Mutations in a nanobody against a Paenibacillus Tex-like protein

The target was a Tex-like N-terminal domain-containing protein from an unclassified Paenibacillus.

Target sequence: MERQIAAELQIPPGKVKATVALLNEGNTIPFIARYRKEMTGELDENQLRAIEERLAYLRSLEDRKREVARLIDEQGKLTEALARSIEQATKLQEVEDLYRP

Starting nanobody, numbered sequentially along the chain: QVQLVESGGGLVQAGGSLRLSCAASGFTVSTYVMHWYRQAPGKEREWVAAIAPGNGDTHYADSVKGRFTISRDNAKNTVYLQMNSLKPEDTAVYYCNVREFYGVVLISSYWGQGTQVTVSA

Backbone model:
Amino acid sequence: MERQIAAELQIPPGKVKATVALLNEGNTIPFIARYRKEMTGELDENQLRAIEERLAYLRSLEDRKREVARLIDEQGKLTEALARSIEQATKLQEVEDLYRP
Amino acid sequence: QVQLVESGGGLVQAGGSLRLSCAASGFTVSTYVMHWYRQAPGKEREWVAAIAPGNGDTHYADSVKGRFTISRDNAKNTVYLQMNSLKPEDTAVYYCNVREFYGVVLISSYWGQGTQVTVSA
Repeated sequence: MERQIAAELQIPPGKVKATVALLNEGNTIPFIARYRKEMTGELDENQLRAIEERLAYLRSLEDRKREVARLIDEQGKLTEALARSIEQATKLQEVEDLYRP
Repeated sequence: QVQLVESGGGLVQAGGSLRLSCAASGFTVSTYVMHWYRQAPGKEREWVAAIAPGNGDTHYADSVKGRFTISRDNAKNTVYLQMNSLKPEDTAVYYCNVREFYGVVLISSYWGQGTQVTVSA
């Protein structure tokens, strides 16, 4: 997750990891930008928001994948191939297309 | 170590009833989707029923709806299959099953040894 965000935003992985750790502690973007700047390697507020937004999306994608896999499994329809397709999805729409009721 | 032990199978006349049990150890049955499958001689293993984690929503194959009921007893860590109005077509080895995930990745399926159900005409 962190390495994917780093590649997409062209931000060094170490800086993304530090930002994610600070966000996980409940720190706000303005606080990190103002009072934790050295810890993130001087990331600006726009970069911090981009990390936060991408992190939230990827977490939502992962949560939806788990839910869809469980719902399909409850119907007795989860094959190994379908489980692998859900795992490999990169967008929420791809997960929804695999779940289609 | 995950272990599933089925019991309660036997010989019964058509129209009769049986209750199968699946005693689980190594995990908590209420936190996973629990399944019953069956396999008749010369056929592929067929999904029969499932019970969802938490709220315990139940799901059934069309061939058994209205006749079979899956349930669980969390205190005994045991899943049941109540089978009513049995037909000769229900003759099979019945298996309990749980799937293990690591994140979104399906790691493994665990199966019991099975219990034989035979329904005579």

All structures and outcomes here were computed rather than measured, and real binding may differ.

Design 1. Arg99→Phe/Leu106→Ala changed two residues in the binder's CDR3. Arg99 had formed a salt bridge with target Asp73, and Leu106 had rested against target Ala83. With these mutations introduced, the prediction was for looser binding than in the starting design, which remained the running best. The variant could not be placed reliably on the target. Losing the charge pair or shortening the nonpolar side chain may have been responsible, but the effects were not separated.

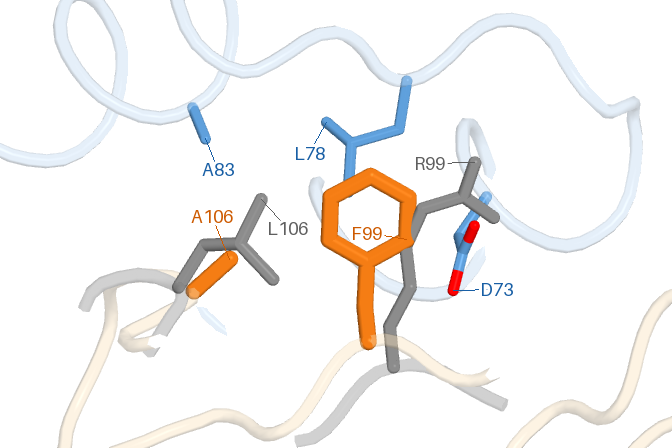
Arg99→Phe/Leu106→Ala, with old side chains in gray, new ones in orange, and target Asp73, Leu78 and Ala83 in blue. Dashes in these pictures mark polar contacts in a single prediction; the discussion ignores those that don't recur across predictions.

Design 2. Ala50→Tyr/Arg99→Lys enlarged a CDR2 residue lying against target Glu74 and exchanged the partner of target Asp73 for another cation. The pair greatly weakened predicted binding and gave no dependable pose. Tyrosine may have been too bulky for the space around alanine, or lysine may have failed to reproduce the geometry of arginine.

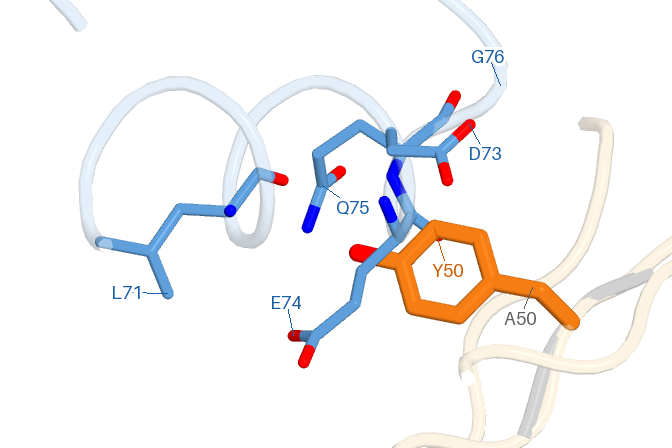
Ala50→Tyr, with the variant laid onto the earlier design's pose, beside target Leu71, Asp73, Glu74, Gln75 and Gly76.

Design 3. Val104→Tyr replaced a CDR3 valine that touched target Lys65 and Glu87. Versus the running best, this variant was predicted to be the stronger binder, and it was carried forward. Tyr104 kept both contacts and also reached target Glu62 and Arg66. These charged helical residues have long aliphatic stems, against which a broad ring can lie while its hydroxyl tolerates the polar surroundings. That added packing probably outweighed the loss of a hydrogen bond from binder His59 to target Glu74.

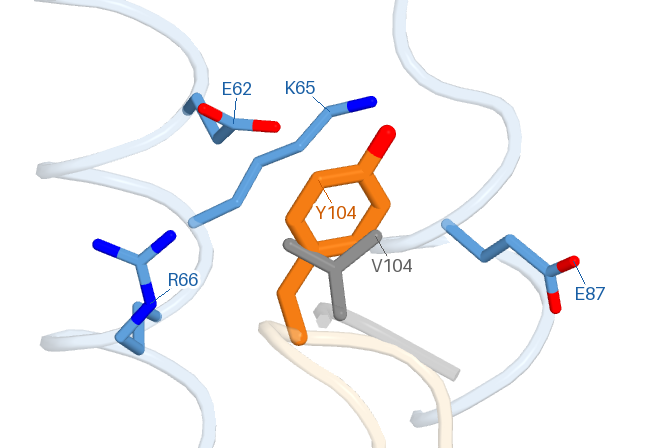
Val104→Tyr with target Glu62, Lys65, Arg66 and Glu87.

Design 4. Val33→Ile lengthened a CDR1 side chain that contacted target Glu74. When it was introduced, predicted binding held about steady, and the running best kept its valine. Ile33 additionally met target Arg70 and Asp73, but binder Ala50 lost contact with target Glu74, as did binder Phe101 with target Ala69. The gains and losses may have cancelled.

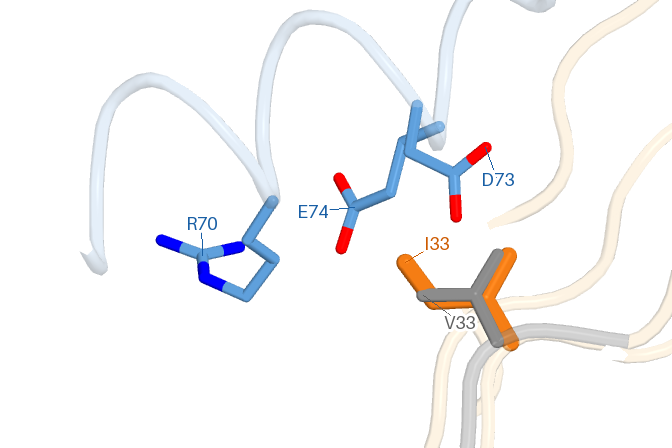
Val33→Ile with target Arg70, Asp73 and Glu74.

Design 5. Tyr104→Trp/Leu106→Tyr enlarged two CDR3 residues, the first lying against target Glu62, Lys65, Arg66 and Glu87 and the second against target Ala83. Together the mutations sharply weakened modelled binding, and the binder's position became uncertain. One or both larger rings may not have fitted against the target helices.

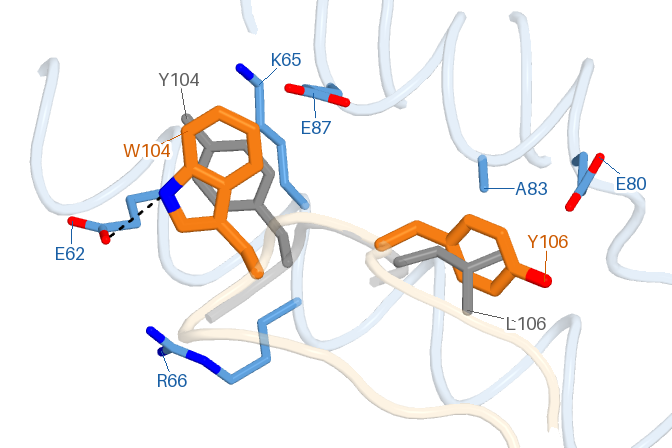
Tyr104→Trp/Leu106→Tyr with target Glu62, Lys65, Arg66, Glu80, Ala83 and Glu87.

Design 6. Tyr104→Asp/Val105→Thr altered the same tyrosine and its neighbour, both of which touched target Glu87. Compared with the running best, the variant was expected to be a much weaker binder. No trustworthy complex emerged. Aspartate would have removed the ring and put a negative charge near target Glu62 and Glu87, a plausible penalty, although the more polar residue at 105 could also have contributed.

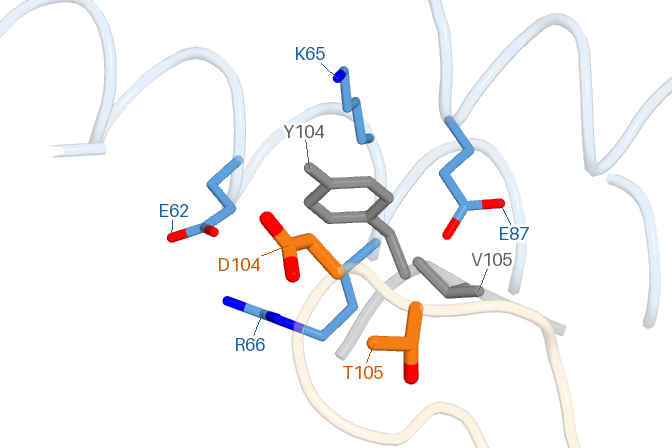
Tyr104→Asp/Val105→Thr with target Glu62, Lys65, Arg66 and Glu87.

Design 7. Gly103→Ala added a methyl group to a CDR3 residue that only grazed target Arg66. With this mutation in place, computed binding was far looser and no pose was well supported. So marginal a contact did not explain the result. Glycine permits backbone angles that alanine disfavors, and the loop may have needed them to present Tyr104.

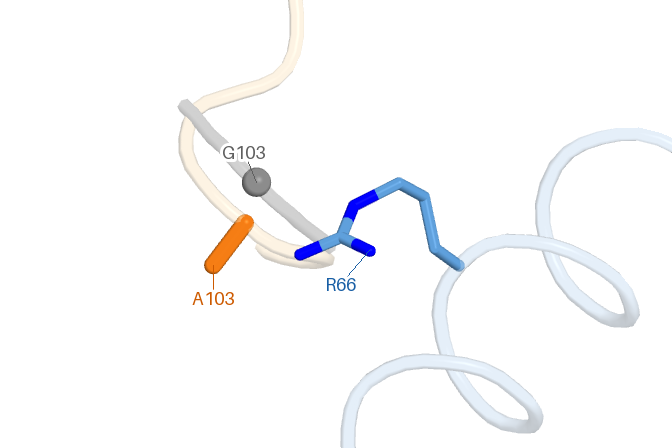
Gly103→Ala with target Arg66.

Design 8. Leu106→Glu put an acid in place of the binder leucine that lay on target Ala83. This single mutation strongly reduced predicted binding, leaving the complex poorly defined. A carboxylate was probably a poor partner for the alanine methyl group, and nearby target Glu80 may have repelled it.

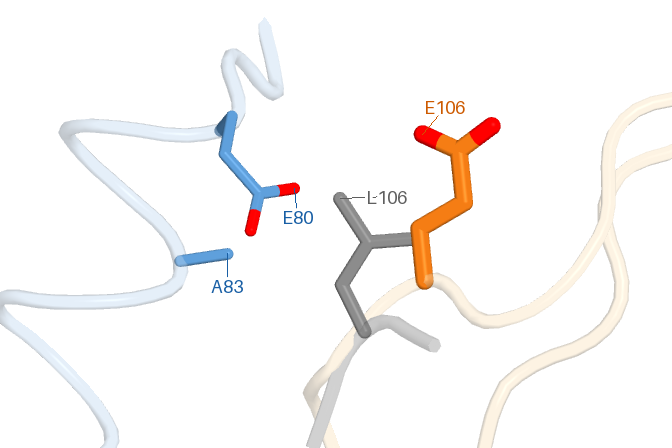
Leu106→Glu with target Glu80 and Ala83.

Design 9. His35→Phe/Tyr104→Phe removed polar groups at two binder sites. His35 in CDR1 had hydrogen-bonded to both the backbone and the side chain of target Asp73, while Tyr104 had covered the patch around target Lys65. Against the running best, this was predicted to be a far weaker binder, with no reliable placement. Phenylalanine cannot make the histidine's hydrogen bonds, which offered a likely cause, but a role for the tyrosine hydroxyl was not excluded.

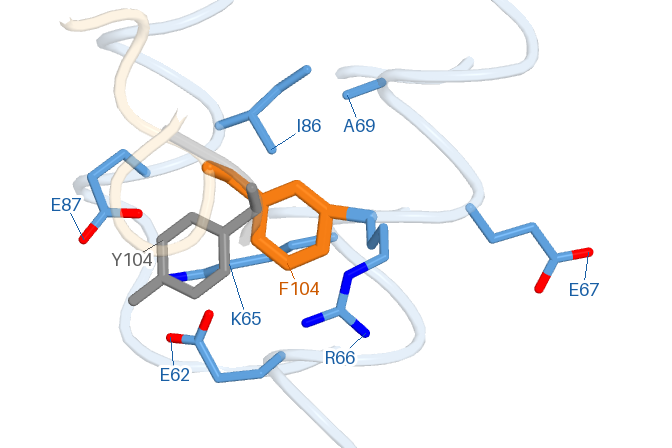
Tyr104→Phe with target residues including Glu62, Lys65, Arg66 and Glu87.

Design 10. Ala52→Gly/Tyr104→Trp removed a CDR2 methyl group that touched target Glu74 and enlarged the ring beside target Lys65 and Arg66. Once both were introduced, much looser binding was predicted, and contacts could not be assigned with confidence. Designs 5 and 10 shared Trp104, suggesting that it fitted poorly, though each carried a second mutation.

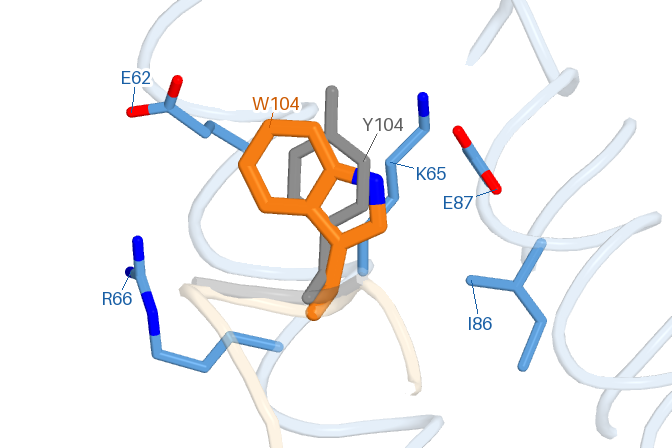
Tyr104→Trp with target Glu62, Lys65, Arg66, Ile86 and Glu87.

Design 11. Ala52→Tyr/Val105→Lys replaced small binder residues that contacted target Glu74 and Glu87, respectively. These mutations severely weakened computed binding and yielded no credible pose. Lysine could in principle have paired with target Glu87, but crowding by the tyrosine or loss of the valine's compact packing may have mattered more.

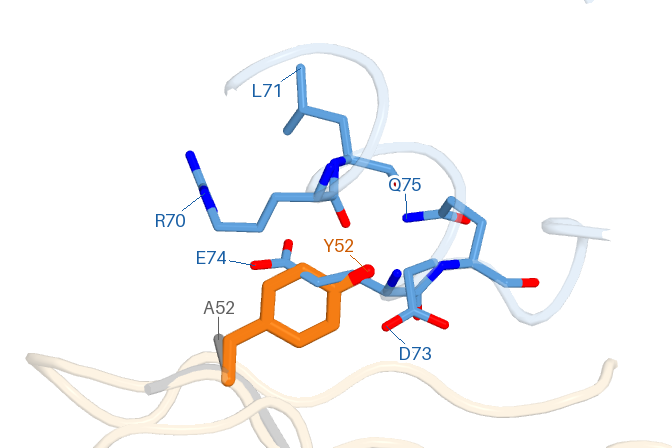
Ala52→Tyr, with the variant laid onto the earlier design's pose, beside target Arg70, Leu71, Asp73, Glu74 and Gln75.

Design 12. Phe101→Leu/Tyr104→Leu removed two CDR3 rings. Phe101 had lain against target Ala69 and Leu78, and Tyr104 across the charged helical patch. Relative to the running best, the variant was modelled as much the weaker binder. Leu101 retained only target Ala69, and Leu104 merely brushed target Glu87. Binder Val105 and Leu106 lost their contacts, while binder Ile107 took over the contact with target Ala83. The leucines apparently covered too little surface to hold the loop in its former position.

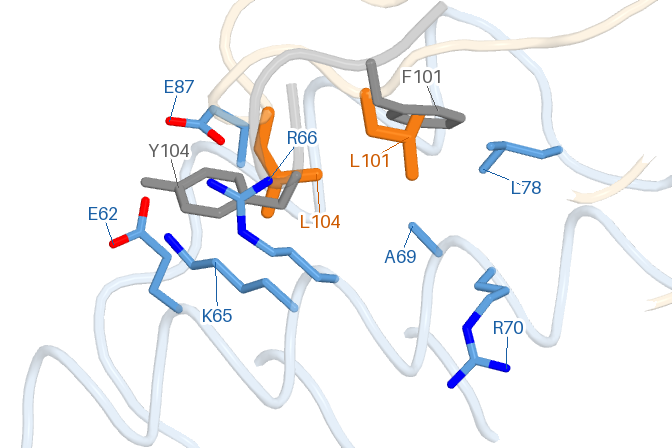
Phe101→Leu/Tyr104→Leu with target residues including Lys65, Arg66, Ala69, Leu78 and Glu87.

Design 13. Val33→Ile/Tyr104→Val lengthened the residue beside target Glu74 and restored the original valine where tyrosine had touched target Glu62, Lys65, Arg66 and Glu87. Introducing the pair gave far looser predicted binding. Ile33 again added target Arg70 and Asp73, but Val104 did not reach target Glu62. Binder Phe101 also parted from target Ala69, and binder Leu106 from target Ala83. Since Val33→Ile alone had been about neutral, loss of the tyrosine was the likelier cause.

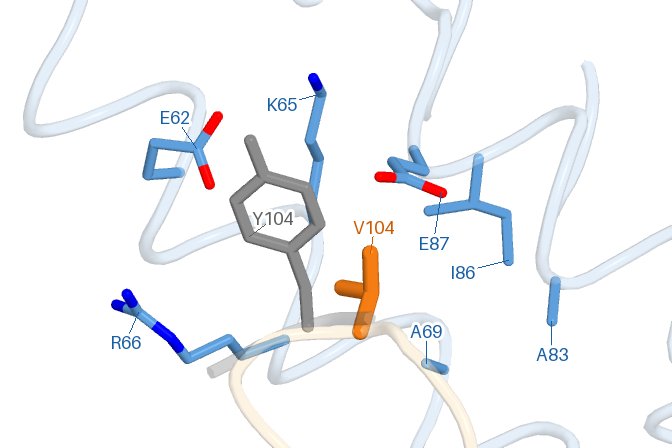
Tyr104→Val with target residues including Glu62, Lys65, Arg66 and Glu87.

Design 14. His35→Val/Arg99→His changed both of the binder's polar partners for target Asp73, one hydrogen-bonded and the other salt-bridged. The double mutation greatly lowered expected affinity, and no clear binding arrangement was found. Valine has no side-chain donor, and histidine is shorter than arginine and mostly uncharged, so the aspartate may have been left without a suitable partner.

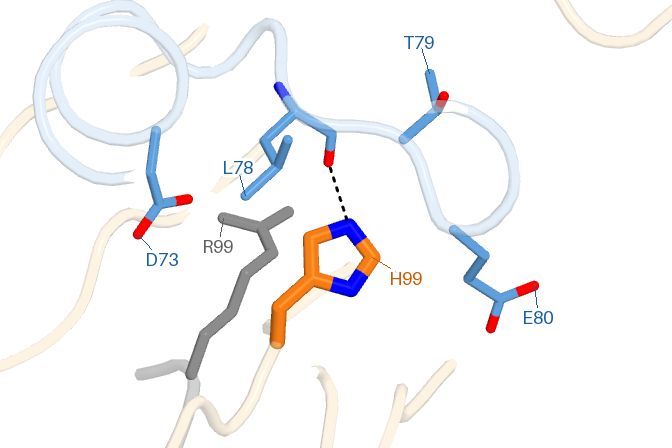
Arg99→His with target Asp73, Leu78, Thr79 and Glu80.

Design 15. Arg99→Tyr/Ser109→Thr replaced the arginine paired with target Asp73 and a CDR3 serine that had no consistent target contact. Versus the running best, the variant was predicted to bind more strongly, and both mutations were carried forward. Tyr99 lay against Leu78 in a target loop and hydrogen-bonded to its backbone, while Thr109 hydrogen-bonded to target Glu80. Binder Leu106 also gained contact with that glutamate, and binder Ala50 lost its contact with target Glu74. The new interactions apparently more than repaid the lost salt bridge, although neither mutation was tested alone. Phe99 in design 1 had lacked the hydroxyl, but that design differed elsewhere too.

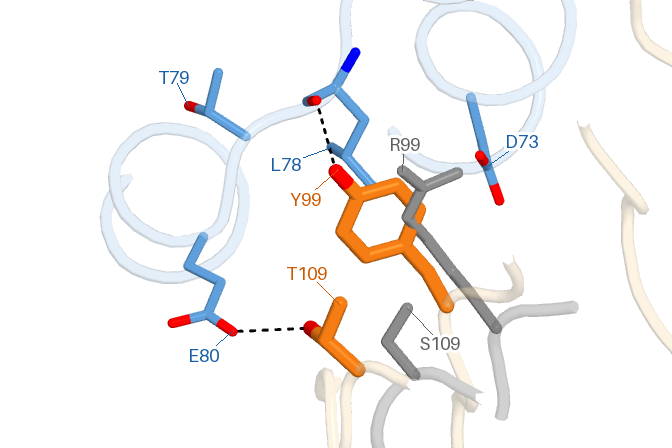
Arg99→Tyr/Ser109→Thr with target Asp73, Leu78, Thr79 and Glu80.

Design 16. Thr109→Asn substituted an amide for the binder side chain that hydrogen-bonded to target Glu80. With it introduced, modelled binding was far looser. Asn109 scarcely reached the glutamate, and binder His35 lost its packing against target Asp73, although binder Pro53 gained contact with target Arg70. Asparagine can also donate hydrogen bonds, so the shorter hydroxyl-bearing side chain probably had the more suitable geometry.

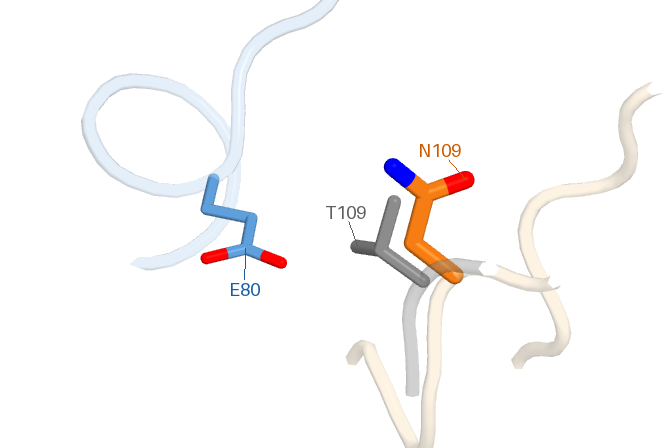
Thr109→Asn with target Glu80.

The overall best was design 15, which carried Arg99→Tyr/Val104→Tyr/Ser109→Thr. It was predicted to bind far better than the starting nanobody, with moderate confidence in the modelled interface.

Final sequence: QVQLVESGGGLVQAGGSLRLSCAASGFTVSTYVMHWYRQAPGKEREWVAAIAPGNGDTHYADSVKGRFTISRDNAKNTVYLQMNSLKPEDTAVYYCNVYEFYGYVLISTYWGQGTQVTVSA

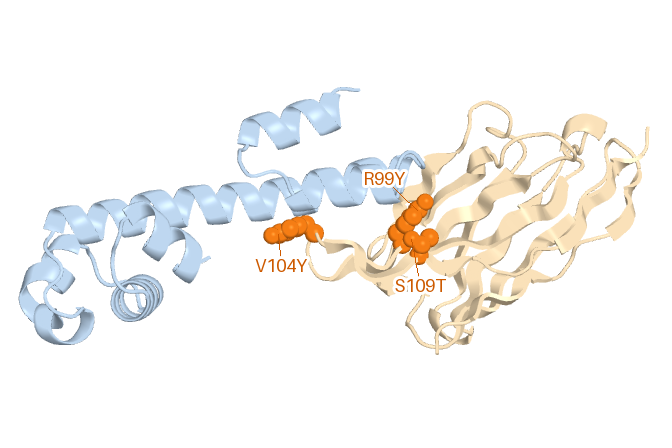
The whole final complex, with the target in pale blue, the binder in pale orange and the side chains that differ from the start as orange spheres.

Overall, the predictions favored a binder that met this largely acidic surface with aromatic rings and neutral hydrogen-bonding groups. In CDR3, they favored tyrosine at 104 across target Glu62, Lys65, Arg66 and Glu87, and the combination of tyrosine at 99 for target Leu78 with threonine at 109 for target Glu80. Nonpolar binder residues completed the loop's contacts: Phe101 on target Ala69 and Leu78, Val105 on target Glu87, and Leu106 on target Glu80 and Ala83. Outside CDR3, the favored binder retained His35 to hydrogen-bond with target Asp73, kept Val33, Ala52 and His59 around target Glu74, and placed framework Trp47 against target Gln75 and Gly76. Isoleucine at 33 was tolerated without benefit.

The predictions disfavored alanine at binder position 103, glutamate at 106 and asparagine at 109, each tested alone, and preferred tyrosine to valine at 104. Less directly, because the mutations came in pairs, they argued against bulky rings at 50 or 52, replacement of His35, leucine at 101 and the other substitutes tried for Tyr104.